# Side-chain swaps in a minibinder against a beta-lactamase hydrolase-like protein

The target is a beta-lactamase hydrolase-like protein with a phosphatase-like domain, from Gammaproteobacteria.

Target sequence: MLNDHPINVPNLCSPNPDTLACGLPSEQDLKDAAQKGIKTVINLCPVEETPPSEPEAVAQLGMTYINIPIRGPQDLTRDAAKQLAEIMDDCSNHPVLIHCRSANRVGALITLKEYWHEGKSQEEALAVGRRSGLTMLEQGVIEIMRQQPA

Starting binder: GRRRKRYRARYSLPDGREILSAESEEDAELSVRGILRITAYFYAEEAFEKAPGEDRLRAAIYDDENRLLARFEVFYLPDTGKVELIPLPLR

Here is the predicted structure of the unmutated complex.
Amino acid sequence: MLNDHPINVPNLCSPNPDTLACGLPSEQDLKDAAQKGIKTVINLCPVEETPPSEPEAVAQLGMTYINIPIRGPQDLTRDAAKQLAEIMDDCSNHPVLIHCRSANRVGALITLKEYWHEGKSQEEALAVGRRSGLTMLEQGVIEIMRQQPA
Amino acid sequence: GRRRKRYRARYSLPDGREILSAESEEDAELSVRGILRITAYFYAEEAFEKAPGEDRLRAAIYDDENRLLARFEVFYLPDTGKVELIPLPLR
Repeated sequence: MLNDHPINVPNLCSPNPDTLACGLPSEQDLKDAAQKGIKTVINLCPVEETPPSEPEAVAQLGMTYINIPIRGPQDLTRDAAKQLAEIMDDCSNHPVLIHCRSANRVGALITLKEYWHEGKSQEEALAVGRRSGLTMLEQGVIEIMRQQPA
Repeated sequence: GRRRKRYRARYSLPDGREILSAESEEDAELSVRGILRITAYFYAEEAFEKAPGEDRLRAAIYDDENRLLARFEVFYLPDTGKVELIPLPLR
């Protein structure tokens, strides 16, 4: 490779070869993601937590920008998880970079997607979520799954 | 349709200084006990980010009439990266 800069995003995880999960990327991180072939950036931050330049920066780099805002536990819903599943099931969107502030909300929503929409057990879904950045929110996600079974 | 109910989570240092106040809106059909725990877990990361160096906070959860519904000690466990809640009395 003639010029190779690794993506240096906070809390980088890769639950599978086509998916990166991370915290908030810088503009340089977005450039590096585009250079490495990322096609879609999925931002789970609400607008007020998002750098104002991010949607335009993603678009100018030739990537698709999608926002699924998760501000509070009320946003960790079956519909939000279904939206994520539909985006990720479309091979033309891959590879994807999914981010929030620290990857924790990414891991949470991925867990719920696996549990509600992909037929995984609670334990299997949590394992995917941990590979996708789930840490401090894990017990909260367990409680959500208890109250709202698949 | 589903009814919605608002809650407010207030995180403070053990000395009482407020760190974070956050609101959420939850499905009224869900268990209240579970909602209170989910709320306390959800905002803990932001609360600890606003209190660098702390591994213990207190959370108080209120309803939309400002009635105290729950209190927790909130512990950050650096060896696992997880948060633990220990219920506290309401008074």

All structures and binding effects here are computed, not measured.

## Candidate 1

Arg37Glu/Glu49Leu is predicted to be very harmful. On the binder's helix, Arg37 only grazes target Glu143, and its replacement sets a negative charge beside that acid. Leu49 also gives up a salt bridge to target Arg101. Repulsion is a plausible cause, though the swaps are not separated. The starting design remains the baseline.

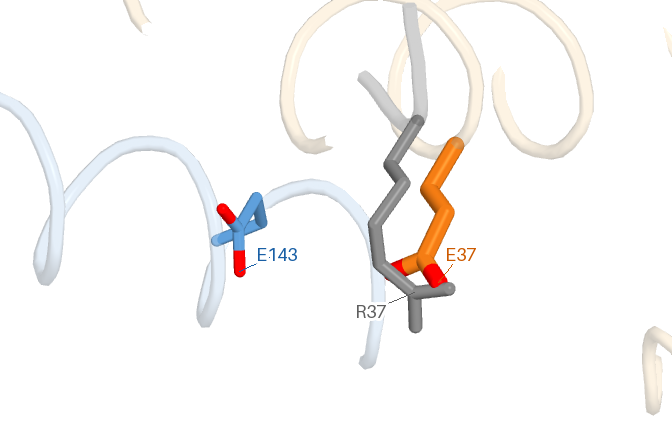
Arg37Glu beside target Glu143, with the old side chain gray, the new one orange and target residues blue. Only one of the repeated predictions is pictured each time, with dashes for its possible hydrogen bonds; the description keeps to bonds found in a majority of the models.

## Candidate 2

Glu25Asp/Leu30Met/Tyr41Leu/Phe48Met is predicted to be harmful. Binder Tyr41 lies against target Gln139 and Gly140, whereas leucine reaches only Gln139. Asp25 loses a faint touch on target Gln74, and binder Glu26 loses its hydrogen bond there. Met30 shifts from target Gln148 to Glu143, Ile144 and Gln147, and Met48 stays on Met136, but these contacts apparently cannot compensate.

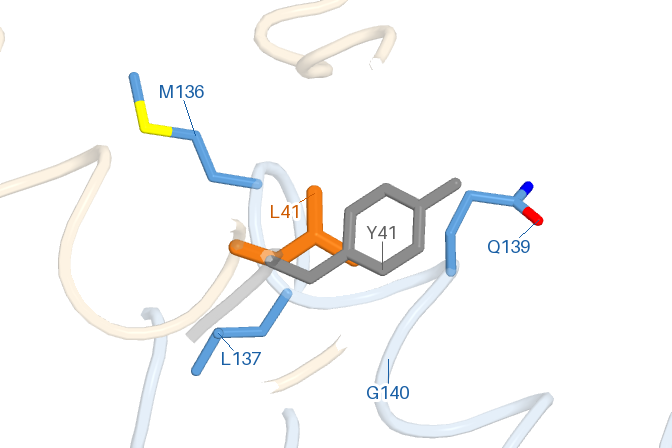
Tyr41Leu near target Gln139 and Gly140.

## Candidate 3

The model predicts Glu26Leu/Ser31Asp to be helpful. On the binder's second strand, Leu26 keeps the contact with target Pro73 and gives up those with Gln74, which gains a hydrogen bond from the backbone of binder Glu25. In the following loop, Asp31 preserves serine's backbone hydrogen bond to target Gln147. A nonpolar neighbor may suit the proline ring better than an acid does. Both swaps enter the baseline.

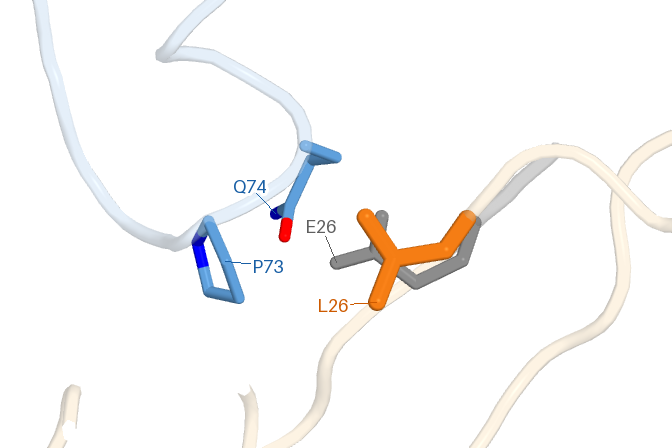
Glu26Leu beside target Pro73 and Gln74.

## Candidate 4

Arg4Ser/Ile38Ser is predicted to be strongly harmful. Binder Arg4 merely brushes target Gln74, so serine has little contact to lose there. Ile38, however, fits against target Pro73, Glu143 and Ile144, which serine scarcely reaches. Removing nonpolar bulk from this part of the helix is the likelier cost.

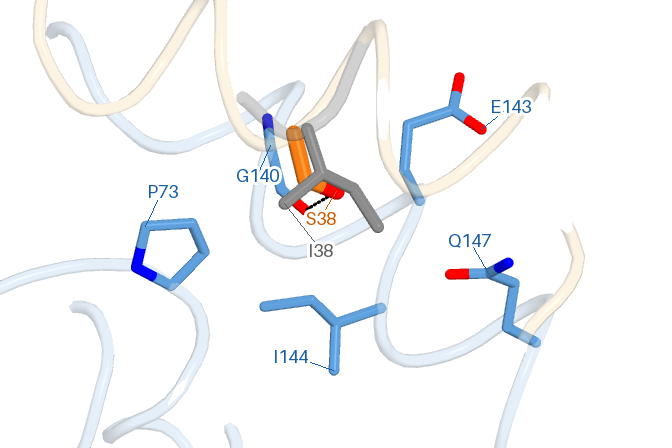
Ile38Ser among target Pro73, Gly140, Glu143 and Ile144.

## Candidate 5

For Asp31Asn/Tyr41Trp/Phe42Asp/Lys82Leu, the prediction is very harmful. The complex cannot be placed reliably, so only the old contacts offer clues. Binder Phe42 nestles among target Ile70, Arg71, Gly72, Pro73, Leu76, Arg105 and Leu137. Aspartate would put a small, charged group into that largely nonpolar pocket, making it the main suspect among the swaps.

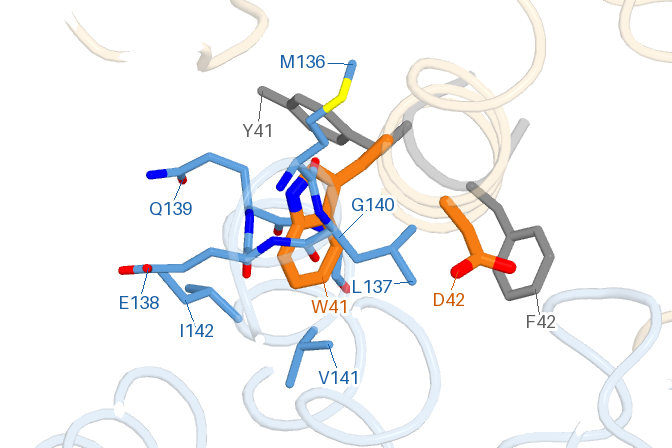
Phe42Asp and Tyr41Trp, laid onto the earlier design's pose, near target Met136, Leu137, Gln139 and Gly140.

## Candidate 6

Arg4Gln/Tyr41Leu/Phe42Met/Glu45Thr is predicted to be severely harmful. Binder Met42 still meets target Gly72, Pro73, Leu76 and Leu137, but misses Ile70, Arg71 and Arg105. Thr45 retains target Met136 while losing Ser102 and Asn104. Leu41 keeps tyrosine's partners, and Gln4 makes no lasting contact. A flexible methionine may fill the pocket less well than a flat ring.

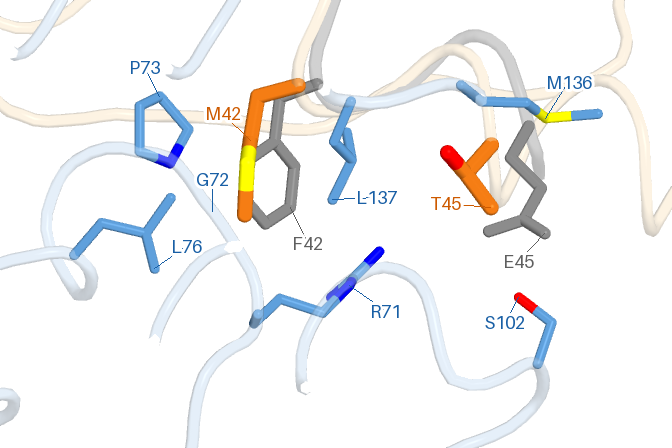
Phe42Met and Glu45Thr with target Gly72, Pro73, Leu76, Ser102, Met136 and Leu137.

## Candidate 7

Leu30Phe/Glu45Ala is predicted to be helpful. Binder Phe30 extends the loop's contact from target Gln147 to Gln148, and Asp31 adds a hydrogen bond to Gln147. Ala45 keeps target Met136 but drops Asn104 and the hydrogen bond to Ser102, which binder Glu49 takes over. A small nonpolar residue may sit more comfortably than an acid beside the methionine, though either swap could supply the gain. This becomes the baseline.

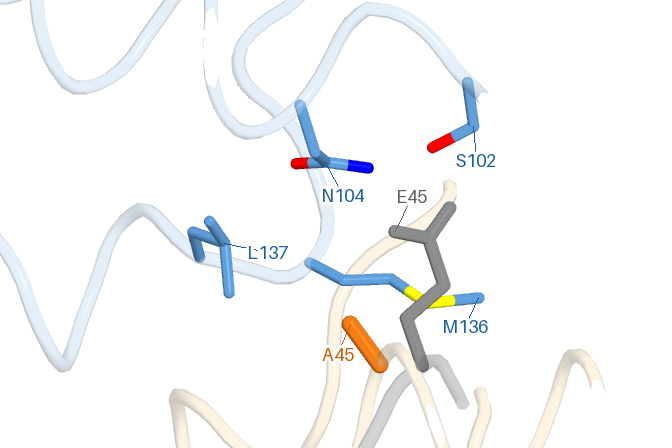
Glu45Ala near target Ser102, Asn104 and Met136.

## Candidate 8

Ala45Phe/Phe48Ile comes out as harmful in the prediction. The new ring at binder position 45 reaches target Ser102 as well as Met136, while binder Glu49 loses its hydrogen bond to that serine. Ile48 loses a marginal touch on Met136. The ring may be too bulky for this stretch of the interface.

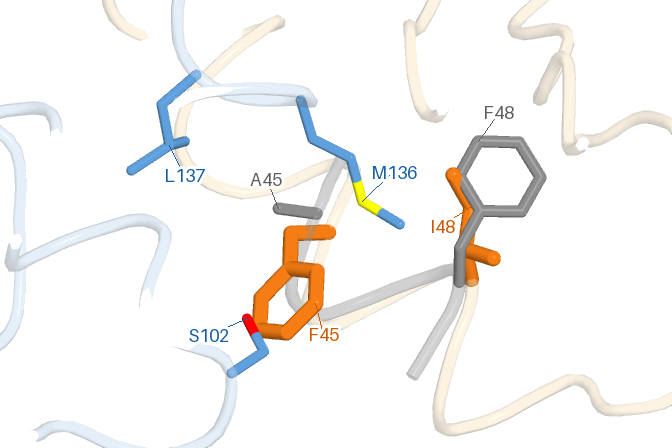
Ala45Phe and Phe48Ile near target Ser102, Met136 and Leu137.

## Candidate 9

Phe30Ser/Ala45Val is predicted to be harmless, with no real gain, so the baseline stands. Binder Ser30 gives up most of the ring's contact with target Gln147 and Gln148, while Val45 adds Leu137 to its contact with Met136. The effects may cancel, or both positions may tolerate these changes.

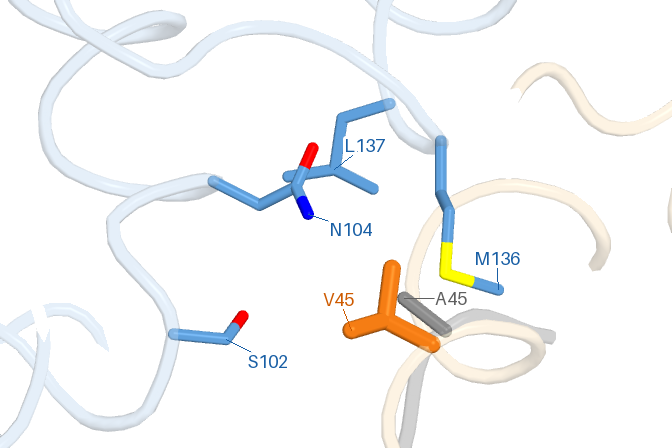
Ala45Val near target Met136 and Leu137.

## Candidate 10

Arg33Leu/Glu49Asp is predicted to be neutral and is not kept. Binder Leu33 loses a salt bridge to target Glu143, along with an unfavorable closeness to Arg146. Asp49, shorter than glutamate, loses the salt bridge to target Arg101 and the hydrogen bond to Ser102. These polar links appear dispensable, which points to Arg37Glu as the likelier problem in candidate 1.

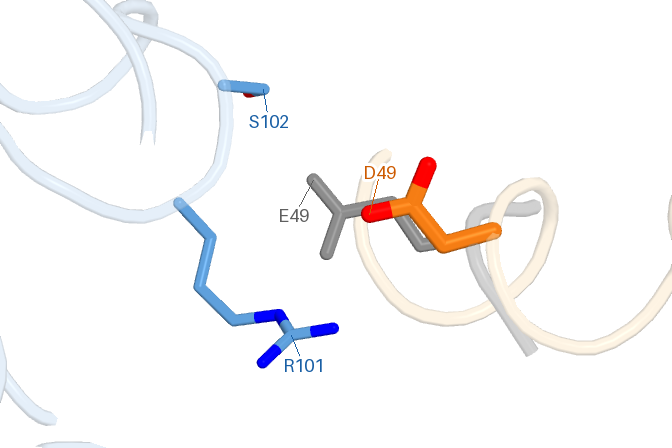
Glu49Asp near target Arg101 and Ser102.

## Candidate 11

The prediction for Glu25Asp/Ile38Ser/Ala45Glu/Phe48Tyr is strongly harmful. Binder Ser38 hydrogen-bonds to the backbone of target Gly140 but abandons Pro73, Glu143 and Ile144. Binder Ser24 and Leu26 also leave Pro73, and Asp25 loses the backbone bond to Gln74. Glu45 regains target Ser102, and Tyr48 rests on Met136. As in candidate 4, lost packing around Pro73 is a likely cause, and new hydrogen bonds do not rescue it.

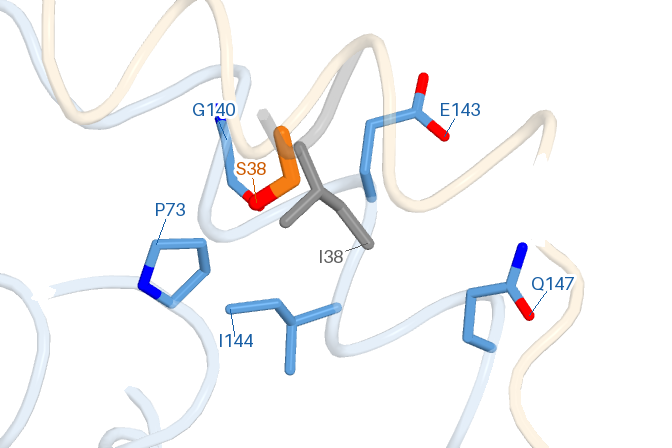
Ile38Ser among target Pro73, Gly140, Glu143 and Ile144.

## Candidate 12

Asp27Pro/Glu46Leu/Tyr76Leu/Lys82Val is predicted to be helpful. Binder Leu46 trades a salt bridge with target Arg71 for packing against Arg105. On the binder's last strand, Val82 sheds both a salt bridge to target Glu138 and a repulsive approach to Arg130. Binder Leu76 stays on target Met136, and Pro27, like the aspartate before it, makes no stable contact.

Binder Ala45 also gains target Leu137, and Phe48 settles onto Met136, although binder Glu49 loses its salt bridge to Arg101 and nears the target's own Glu49. Better nonpolar packing may outweigh the lost charge pairs. All four swaps join the baseline.

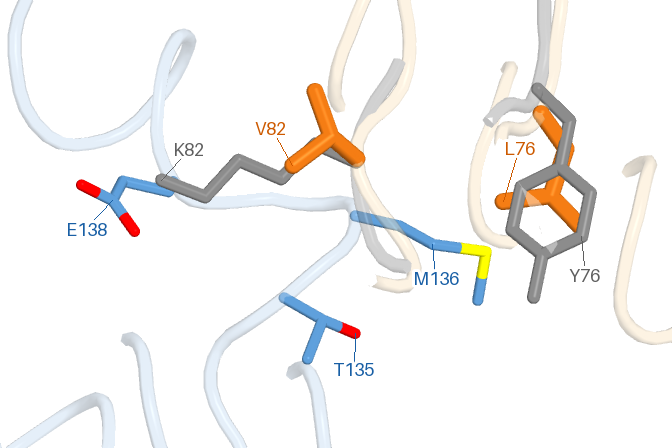
Lys82Val and Tyr76Leu near target Thr135, Met136 and Glu138.

## Candidate 13

Phe30Leu/Asp31Glu/Arg37Ala/Leu76Lys is predicted to be harmful. Binder Ala37 forfeits a salt bridge to target Glu143 and a hydrogen bond to Gln139. Glu31 keeps aspartate's salt bridge to target Arg146 but only the backbone bond to Gln147, and Leu30 hardly reaches Gln147 or Gln148. Lys76 brings a charge to target Met136. The cost may be spread across these changes.

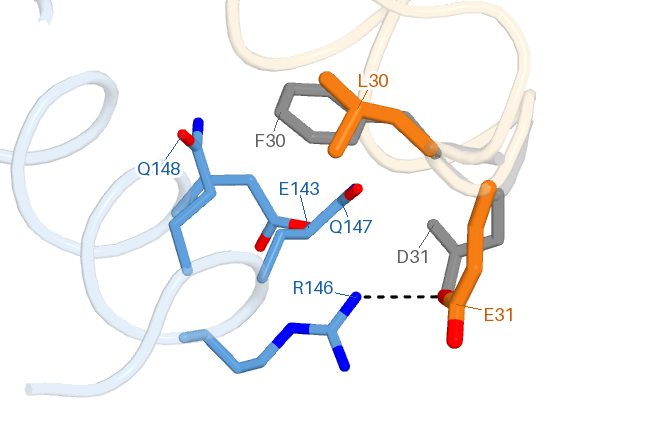
Asp31Glu and Phe30Leu near target Glu143, Arg146, Gln147 and Gln148.

## Candidate 14

Glu23Asp/Ser24Ala/Leu46Asn/Leu76Thr is predicted to have a harmful effect. Little changes on the binder's second strand, where Asp23 still skims target Gln74 and Ala24 still meets Pro73. However, Asn46 loses target Arg105, and Thr76 only grazes Met136. Replacing the leucines with polar residues probably thins the packing, even though binder Glu49 recovers its salt bridge to Arg101.

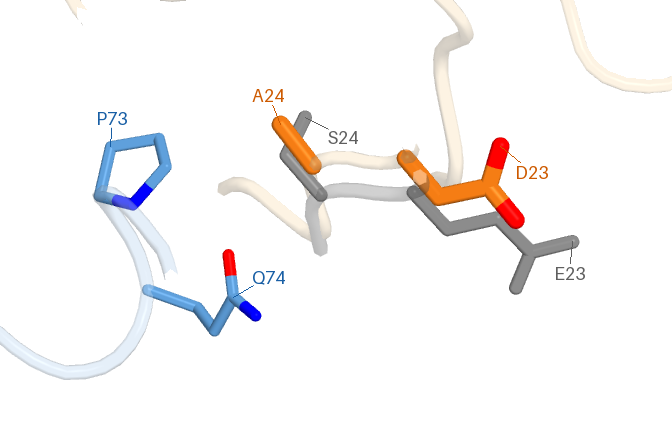
Ser24Ala and Glu23Asp beside target Pro73 and Gln74.

## Candidate 15

Tyr41Trp/Leu76Ile is predicted to be harmful. Both binder positions keep their target partners: Gln139 and Gly140 for Trp41, and Met136 for Ile76. Nearby, binder Arg37 loses its hydrogen bond to Gln139, and Arg33 its salt bridge to Glu143. The larger ring may disturb its neighbors, but the contacts give no clear explanation.

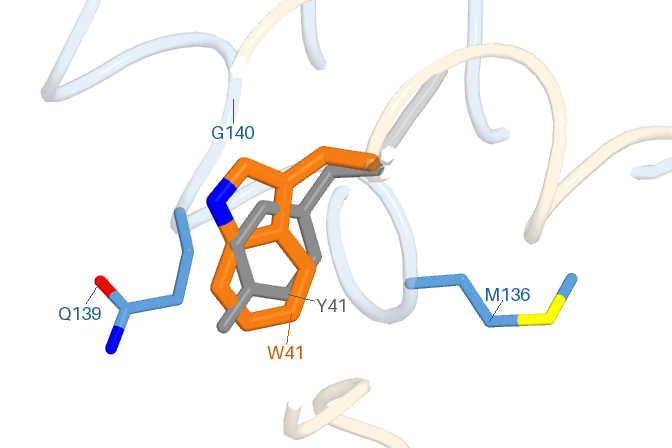
Tyr41Trp near target Met136, Gln139 and Gly140.

## Candidate 16

With Phe30Asn/Phe42Leu, the predicted effect is very harmful. No reliable arrangement of the complex emerges. The swaps remove one binder ring from target Gln147 and Gln148 and another from the pocket between Pro73 and Leu137. Since candidate 9 tolerates a small polar residue at position 30, Phe42Leu is the likelier cause: a nonpolar side chain alone may not satisfy this pocket.

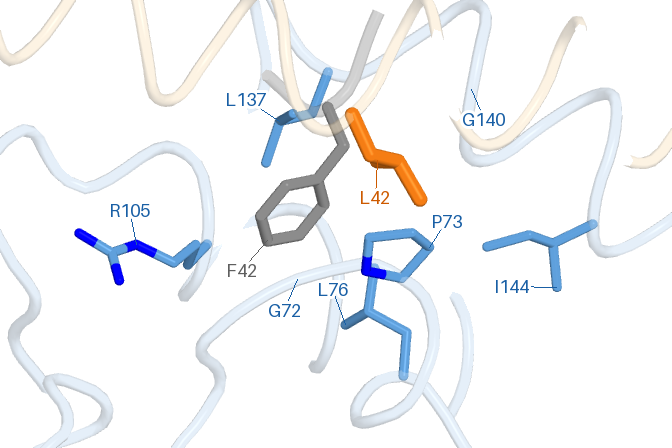
Phe42Leu among target Gly72, Pro73, Leu76, Arg105 and Leu137.

## Candidate 17

Leu26Val/Tyr41Lys is predicted to be highly harmful. The shorter binder Val26 falls away from target Pro73, as does Ser24, and Glu25 loses its backbone bond to Gln74. Lys41 leaves target Gly140 and scarcely reaches Gln139. Weakening the strand and helix contacts together probably explains the size of the loss.

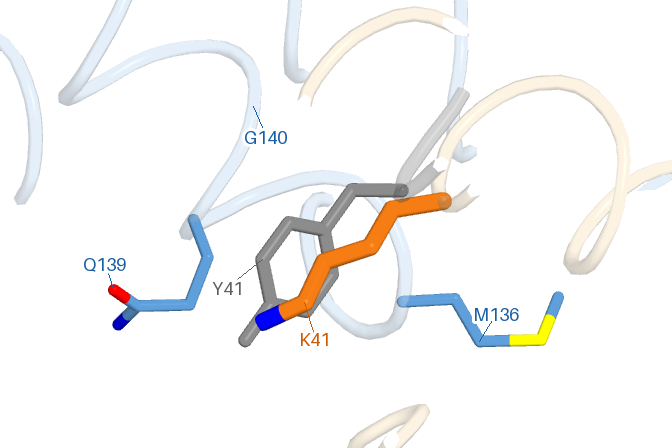
Tyr41Lys near target Gln139 and Gly140.

## The resulting design

Candidate 12 is the best overall, with a confidently modelled interface and predicted binding far better than at the start. It carries Glu26Leu/Asp27Pro/Leu30Phe/Ser31Asp/Glu45Ala/Glu46Leu/Tyr76Leu/Lys82Val.

Final binder: GRRRKRYRARYSLPDGREILSAESELPAEFDVRGILRITAYFYAALAFEKAPGEDRLRAAIYDDENRLLARFEVFLLPDTGVVELIPLPLR

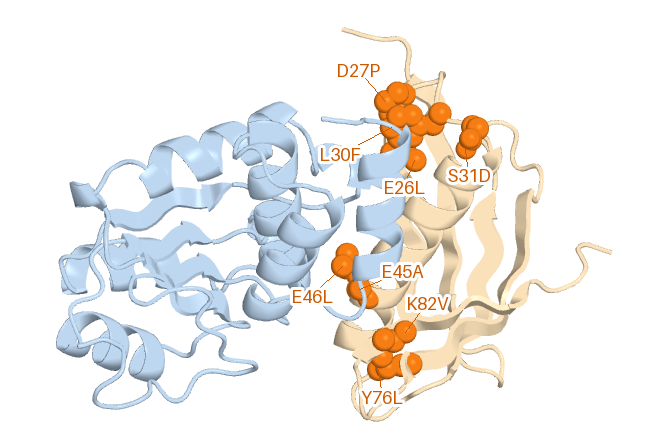
The final complex, with the target pale blue, the binder pale orange and side chains that differ from the start as orange spheres.

## What this target wants from a binder

Every candidate combines swaps, so preferences at single positions are inferences. The predictions favor a nonpolar core on the binder's helix: Phe42 in the pocket lined by target Pro73, Leu76 and Leu137, Ile38 against Pro73 and Ile144, and Tyr41 over Gln139 and Gly140. Every candidate that alters one of these fares worse.

Around that core, the predictions favor leucine at binder position 26 against target Pro73, at 46 against Arg105 and at 76 against Met136. Binder position 45 suits a small nonpolar residue, alanine or valine. Among polar contacts, the favored ones are binder Arg37 with target Glu143 and Gln139, and Asp31 with Arg146 and Gln147. The salt bridges from binder positions 33, 46, 49 and 82 appear expendable, and position 30 seems to have some freedom.

The predictions argue against shrinking or charging the core, placing an acid at binder position 37, crowding position 45, and giving up nonpolar packing for an extra hydrogen bond.